Our target is an Lsr2 family protein, one of a group that binds and organizes bacterial DNA, and here is the chain we work with: MATKTIITFHDDLDGTEAHQTVSFSVEGTSYEIDLSDAHAEQLRSALGPYAAAARGVKGTRKTRSPQPENEKVRAWAKENGIHVASRGAVSRKVVELYRSRS
Against it we set a minibinder of 85 residues, and this is where it starts: MPSKEELNRQAFELLRMFARFVREVGLDSDDPELRRFARRMATEIIRLLIYIAGNPEIDEEYVRRRMEETRRRLKELYEKVKKNH

Predicted starting complex, target first:
Amino acid sequence: MATKTIITFHDDLDGTEAHQTVSFSVEGTSYEIDLSDAHAEQLRSALGPYAAAARGVKGTRKTRSPQPENEKVRAWAKENGIHVASRGAVSRKVVELYRSRS
Amino acid sequence: MPSKEELNRQAFELLRMFARFVREVGLDSDDPELRRFARRMATEIIRLLIYIAGNPEIDEEYVRRRMEETRRRLKELYEKVKKNH
């Protein structure tokens, strides 16, 4: 029997459903917080003037990848019953689930 | 009345002050109460940042009270760490 696994995350601020994980670093301390789409957008807006710290995640050799990997992650998430936004960045927790799918 | 940009800068400065403190104190201590308190502090500052960004009209008194409370709790945390030293 195929089992459909639905994984939901909760907003760290109010416990409602979260669809994104926002990661950033300040003064050498790293923060990771699960947020609704609205809260995530608001936090990114608040951090925008200081966004250089948020880019401190140096996993790549280039400044920004326009790769369509987000499209693959969204498709996989929908197939597995995981809610994702139709636009914008995909939650890191969802990306990690995608990457560990095998 | 301070602008949203200025209030945002002030709240971010509180987060910076707290982050420096956390890094210097080392939240990998064996005191789980201290770790929990520090996590709550970070969450409260982030909540304030979101409030400032998300509200078209800001209640200046509310923001001022929240910032003052945050500074007071930072002082409490500092005293707890100093007492253990």
């Amino acid at each position: 029997m195929a089992t459909k696994t639905i994984i939901t995350f909760h907003d760290d601020l109010d416990g409602t459903e979260a669809h994104q994980t926002v990661s950033f670093s300040v003064e050498g301390t790293s923060y990771e917080i699960d947020l609704s789409d609205a809260h995530a957008e608001q936090l990114r807006s608040a951090l925008g003037p200081y966004a250089a710290a948020a880019r401190g995640v140096k996993g790549t050799r280039k400044t920004r990848s326009p790769q369509p990997e987000n499209e693959k992650v969204r498709a996989w998430a929908k197939e597995n019953g995981i809610h994702v936004a139709s636009r914008g960045a995909v939650s890191r927790k969802v990306v990690e689930l995608y990457r560990s799918r095998s | 009345m301070p602008s949203k940009e200025e209030l945002n800068r002030q709240a971010f400065e509180l987060l910076r002050m707290f982050a420096r403190f956390v890094r210097e104190v080392g939240l990998d201590s064996d005191d789980p109460e201290l770790r929990r308190f520090a996590r709550r502090m970070a969450t409260e500052i982030i909540r304030l940042l979101i409030y400032i960004a998300g509200n078209p009209e800001i209640d200046e008194e509310y923001v001022r009270r929240r910032m003052e409370e945050t500074r007071r709790r930072l002082k409490e945390l500092y005293e707890k760490v100093k007492k253990n030293h």

Let's look at the site. On the target, the strands offer Phe24, Val26, Tyr31 and Ile33, a mostly greasy surface with Glu27 at its edge. Beside them, helices bring His39, Gln42, Leu43, Ala46 and Leu47, and loops add Asp12, Leu13, Gly28 and Tyr50.

The binder answers with two helices. On helix 1, Phe12 sits against the target's Val26, Leu47 and Tyr50, Leu15 covers Phe24, Val26 and Tyr31, and Arg16 and Arg20 both form salt bridges with Glu27. On helix 2, Ile46 and Ile50 fill the greasy stretch around Leu43, while the side chain of Arg47 hydrogen-bonds to the backbone of Leu13.

Everything here, poses and verdicts alike, is a structure prediction model's opinion of the interface; nobody has measured it at the bench.

Each mutant is built on the working design, meaning the best one so far, and is compared with it.

The first mutant is Ile46→Val + Glu57→Ser. Ile46, on helix 2, lies against the target's Phe24, Ile33 and Leu43; Glu57, in a loop, has no lasting contact. The pair is predicted to impair binding, so the working design stays as it is. The model offers no trustworthy placement for either new residue. Valine is smaller than isoleucine and may fill the greasy patch less well, though the two swaps can't be separated here.

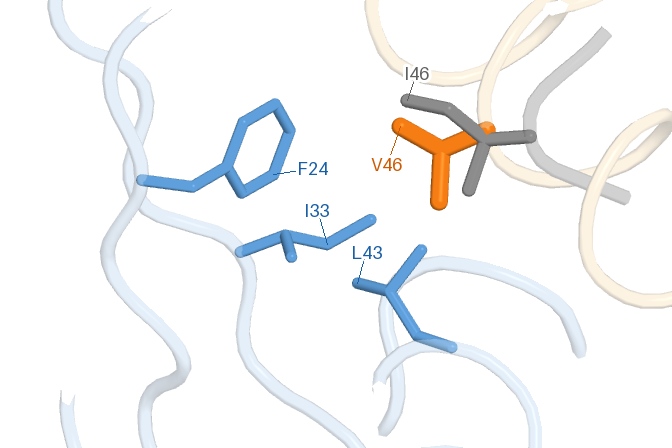
Ile46→Val on the binder, old side chain in gray and new one in orange, with the target's Phe24, Ile33 and Leu43 in blue. In every panel, a dashed line is a polar contact in that particular model; the text goes by what most predictions agree on, which may be fewer bonds.

Next comes Asn8→Asp, on helix 1. The side chain of Asn8 hydrogen-bonds to the backbone of the target's Ala46 and rests on that residue. This mutant is predicted to impair binding by a large margin, and we drop it. The model no longer places residue 8 with any certainty. The swap turns a neutral side chain into a negatively charged one, and that charge is probably unwelcome here.

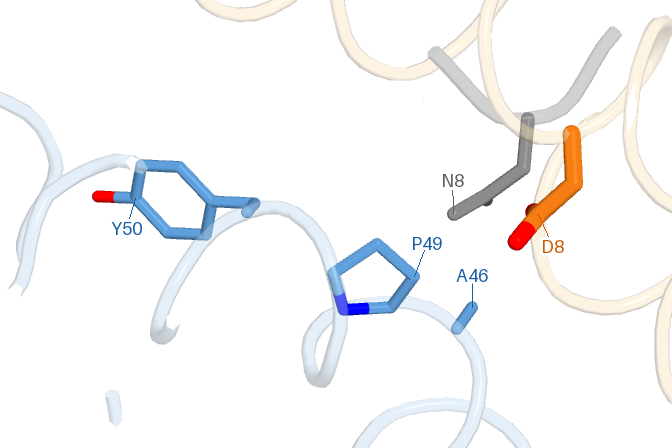
Asn8→Asp on the binder, beside the target's Ala46, Pro49 and Tyr50.

Now Phe18→Leu, also on helix 1. Phe18 only grazes the target's Tyr31. The swap is predicted to improve binding, and Leu18 joins the working design. The new side chain grazes Tyr31 just as lightly, while the binder's Arg9 picks up a contact with Tyr50. Nothing in those contacts clearly accounts for the gain.

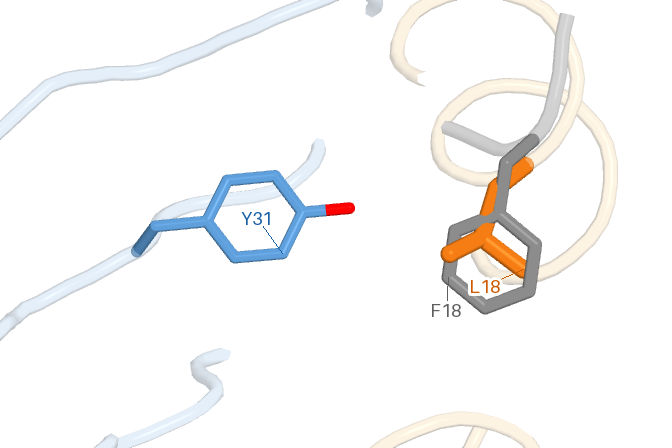
Phe18→Leu near the target's Tyr31, with the old binder laid onto the new pose.

The next mutant is Ala42→Leu, on helix 2, where Ala42 sits against Tyr31 of the target. It is predicted to diminish binding, so alanine stays. Leu42 still meets Tyr31, and Leu15 and Leu18 gain contacts, but Asn8 lets go of Ala46, Arg23 of Gly28 and Ala53 of Gln42. A likely reading is that the bulkier side chain shifts the binder off part of its footprint.

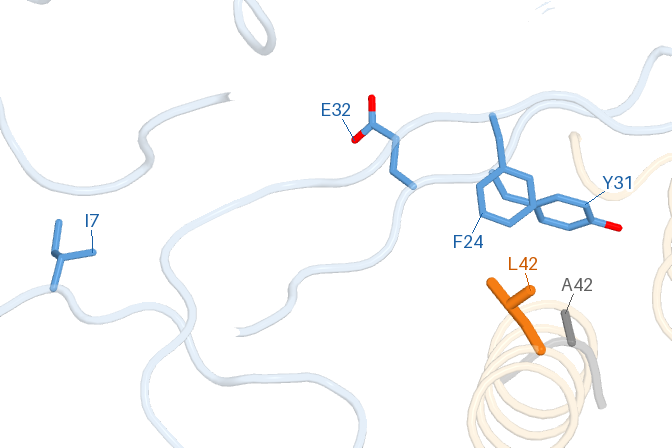
Ala42→Leu on the binder, with the target's Ile7, Phe24, Tyr31 and Glu32.

Then Tyr78→Thr, far along helix 3, where the tyrosine has no steady contact with the target. Predicted binding is essentially unchanged, and the working design keeps its tyrosine. Threonine doesn't reach the target either. Arg39 gains contacts with Ile7 and the backbone of Thr8, with no visible benefit.

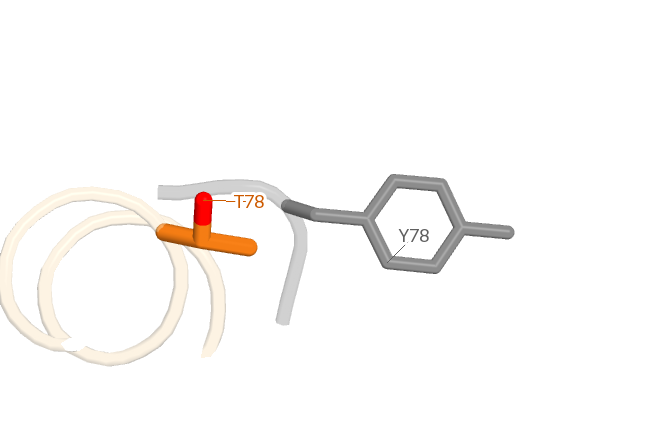
Tyr78→Thr on helix 3 of the binder, with no target residue close enough to draw.

Asn55→Ala is next, in the loop after helix 2. Asn55 has no steady contact with the target. The swap is predicted to impair binding, and asparagine stays. Ala55 touches nothing on the target either, so the contacts leave this result unexplained.

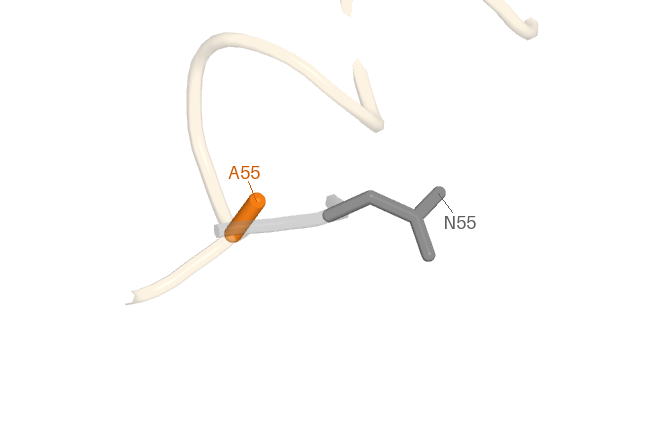
Asn55→Ala in the binder's loop, with no target residue close enough to draw.

Ile46→Val returns, this time with Glu68→Ala on helix 3. In the working design Ile46 lies against Ile33 and Leu43, and Glu68 has no steady contact. Together they are predicted to diminish binding, and neither is kept. Val46 holds the same two neighbors, but Arg20 loses its packing on Glu27 and Arg23 its contact with Gly28. The smaller valine may again be the weak point, although this pair doesn't prove it.

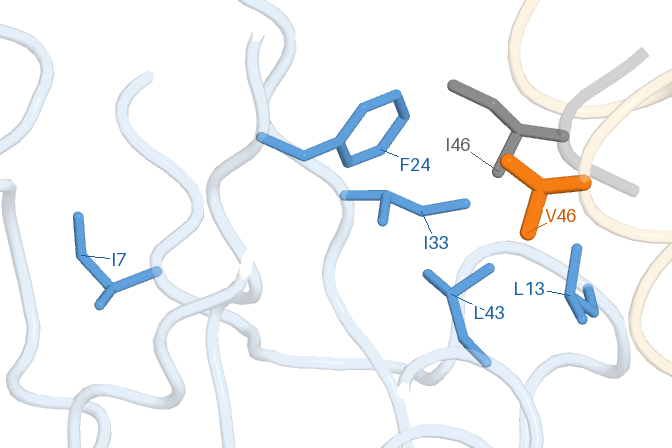
Ile46→Val on the binder, among the target's Ile7, Leu13, Phe24, Ile33 and Leu43.

Here is the same valine with another partner: Ile46→Val + Gly54→Ser. Gly54, at the end of helix 2, just brushes the target's Gln42. The prediction is a large loss of binding, and the working design stands. Neither new residue gets a dependable placement, so there are no contacts to reason from, and the blame can't yet be divided.

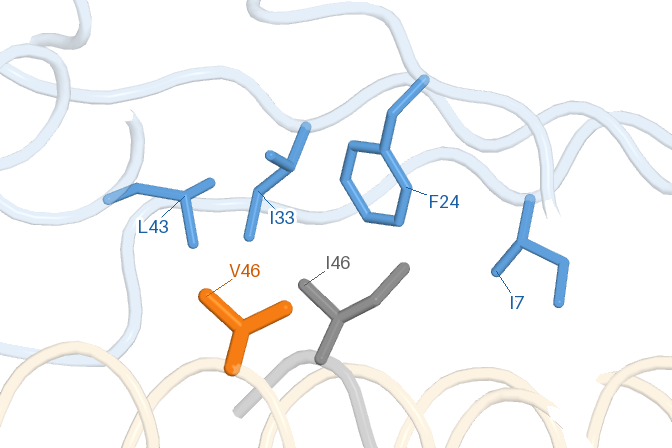
Ile46→Val on the binder, with the target's Ile7, Phe24, Ile33 and Leu43.

The next mutant is Glu5→Arg + Leu27→Val. Glu5, early in helix 1, lightly touches Tyr50 of the target; Leu27, in the loop after that helix, touches nothing steadily. The pair is predicted to impair binding and is set aside. Arg5 loses the brush with Tyr50, and Arg9 loses its contact there too. That fits a weaker hold on Tyr50, but we can't say which swap is responsible.

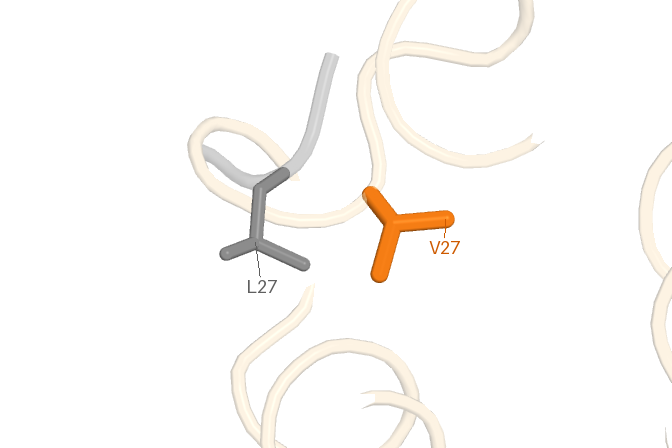
Leu27→Val in the binder's loop, with the old binder laid onto the new pose and no target residue close enough to draw.

Now Asn8→Gly + Thr43→Ile. Asn8 still has its side-chain hydrogen bond to the backbone of Ala46, and Thr43, on helix 2, sits against Ile7 of the target. This mutant is predicted to boost binding by a large margin, and both swaps enter the working design. Gly8 now hydrogen-bonds through its own backbone to Tyr50, and Ile43 lies against Asp12 and Ile33. Arg39 gains a salt bridge with Asp12 and a hydrogen bond to the backbone of Glu32. Greasy isoleucine suits Ile33, which may help, but the two swaps share the credit.

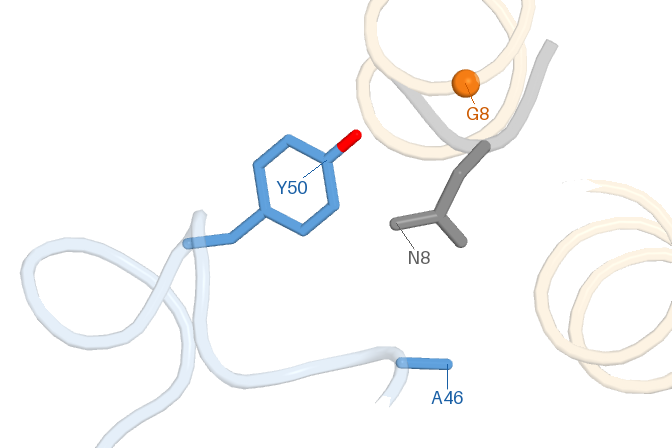
Asn8→Gly on the binder, beside the target's Ala46 and Tyr50.

On this new background, Ile46→Val + Gly54→Ser gets another test. Ile46 still covers Ile33 and Leu43, and Gly54 now has no steady contact. The pair is predicted to diminish binding greatly, and isoleucine and glycine remain. This time the pose is clear: Val46 keeps both neighbors and Ser54 brushes Gln42, but Arg16 loses Ala53, Ala19 loses Glu27 and Ile43 loses Ile33. The smaller valine could be loosening the fit around it.

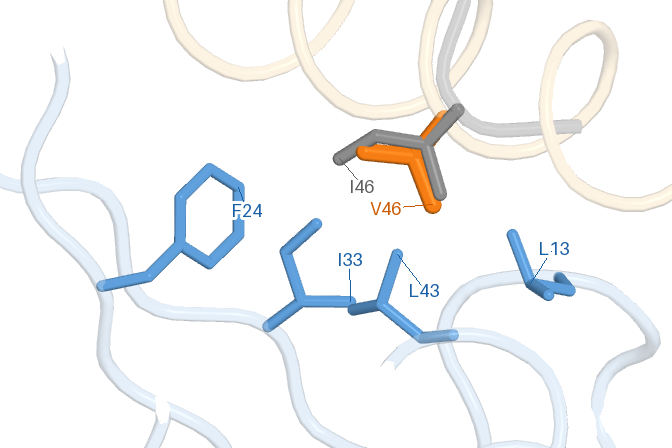
Ile46→Val on the binder, with the target's Leu13, Phe24, Ile33 and Leu43.

Next is Val22→Ala + Gly54→Ser. Val22, on helix 1, skims the target's Thr29, and Gly54 is still free of steady contact. Predicted binding stays about level, so neither swap is carried forward. Ala22 skims Thr29 as before, and Ser54 brushes Gln42. Such small changes at such light contacts plausibly matter little.

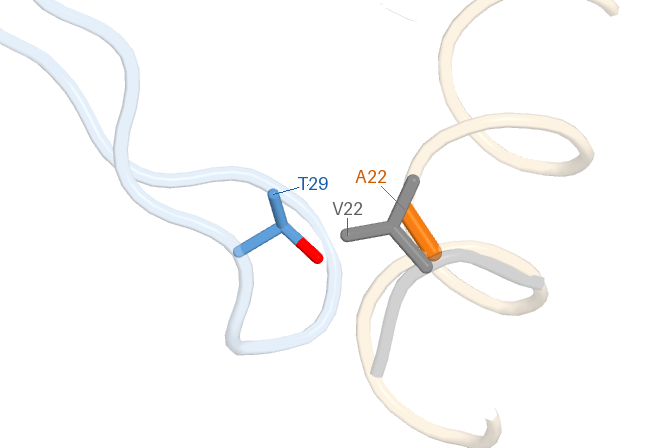
Val22→Ala on the binder, beside the target's Thr29.

Then Ile46→Val + Glu61→Ala. Ile46 has its usual place on Ile33 and Leu43, while Glu61, on helix 3, has no steady contact. The pair is predicted to impair binding severely, and both original residues stay. Val46 keeps its neighbors, yet Arg16, Ala19 and Ile43 lose the same contacts as in the earlier valine mutant on this background. That recurrence points toward valine, without clearing Glu61→Ala.

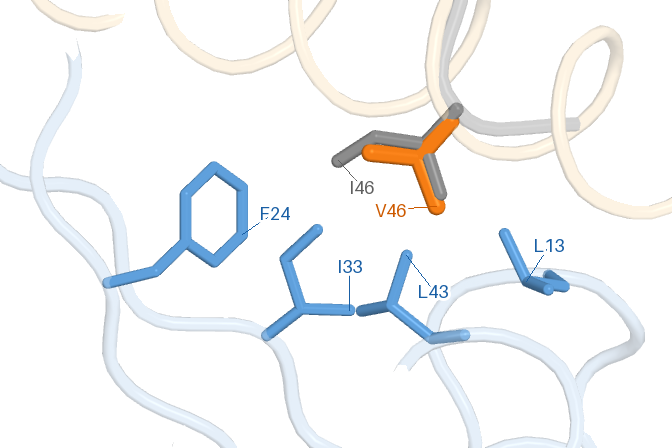
Ile46→Val on the binder, with the target's Leu13, Phe24, Ile33 and Leu43.

The next mutant is Met1→Ser + Gly54→Ser. Neither Met1, in the loose start of the chain, nor Gly54 has a steady contact with the target. The pair is predicted to improve binding, and both serines join the working design. Ser1 still touches nothing, and Ser54 brushes Gln42. So slight a contact hardly explains the gain.

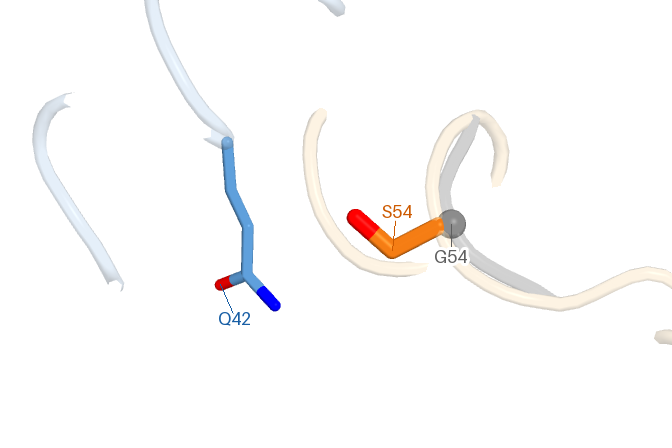
Gly54→Ser on the binder, near the target's Gln42.

Arg16→Met follows, on helix 1. Arg16 lies along Val26, Glu27 and Ala53 and forms a salt bridge with Glu27. The swap is predicted to diminish binding, so arginine stays. Met16 still touches Val26 and Glu27 but loses Ala53, and, having no charge, it can't replace the salt bridge. That loss is the likely reason.

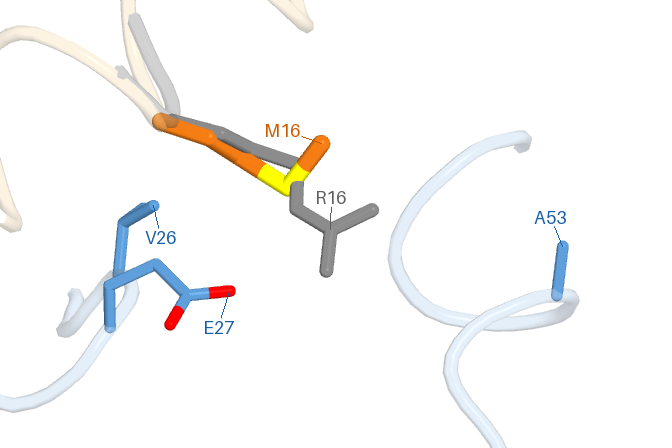
Arg16→Met on the binder, with the target's Val26, Glu27 and Ala53.

Now Leu15→Met + Ala19→Leu, one helical turn apart on helix 1. Leu15 rests on Tyr31; Ala19 fits against Val26, Glu27 and Tyr31, with its backbone hydrogen-bonded to Thr29. The pair is predicted to impair binding by a wide margin and is dropped. The model can't place either new side chain reliably. Leucine may simply be too big for alanine's spot, though methionine could share the blame.

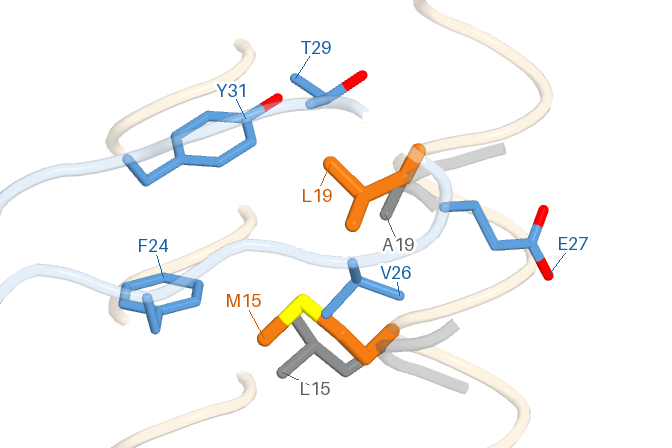
Leu15→Met and Ala19→Leu on the binder, with the target's Phe24, Val26, Glu27, Thr29 and Tyr31.

That leaves the working design as the overall best, carrying Met1→Ser, Asn8→Gly, Phe18→Leu, Thr43→Ile and Gly54→Ser, and predicted to bind far better than the start: SPSKEELGRQAFELLRMLARFVREVGLDSDDPELRRFARRMAIEIIRLLIYIASNPEIDEEYVRRRMEETRRRLKELYEKVKKNH

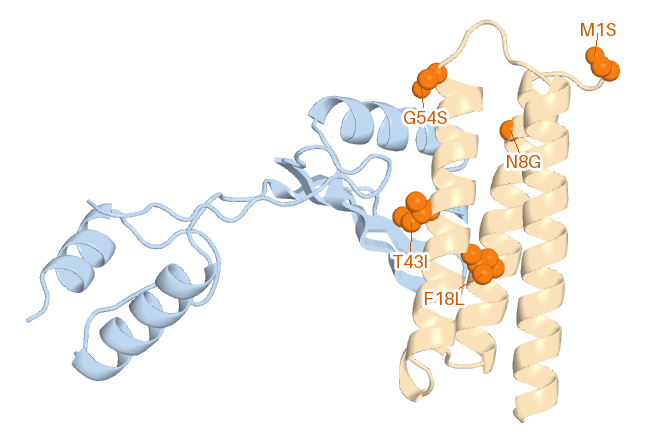
The whole complex, target in pale blue and binder in pale orange, with the side chains that differ from the start as orange spheres.

So what does this target want from a binder? The predictions favor two helices with a greasy core and a charged rim. In the core, Phe12 reaches Val26, Leu47 and Tyr50, Leu15 covers Tyr31, and Ile43, Ile46 and Ile50 line the patch around Ile33 and Leu43. Position 46 seems to want the full size of isoleucine: valine loses in every pairing, though never tested alone.

At the rim, positive charge suits the target's acids. Arg16 and Arg20 pair with Glu27, and Arg39 with Asp12; only Arg16 is tested directly, and losing its charge costs predicted binding. Where the helices run close to Tyr31, small is safer: Ala42 beats leucine, and Ala19 probably does too. At position 8, avoid a negative charge; glycine looks welcome, but it arrives together with Ile43.

Finally, stay modest about residues that touch nothing. Asn55 matters to the prediction and Tyr78 doesn't, and the contacts don't tell us why.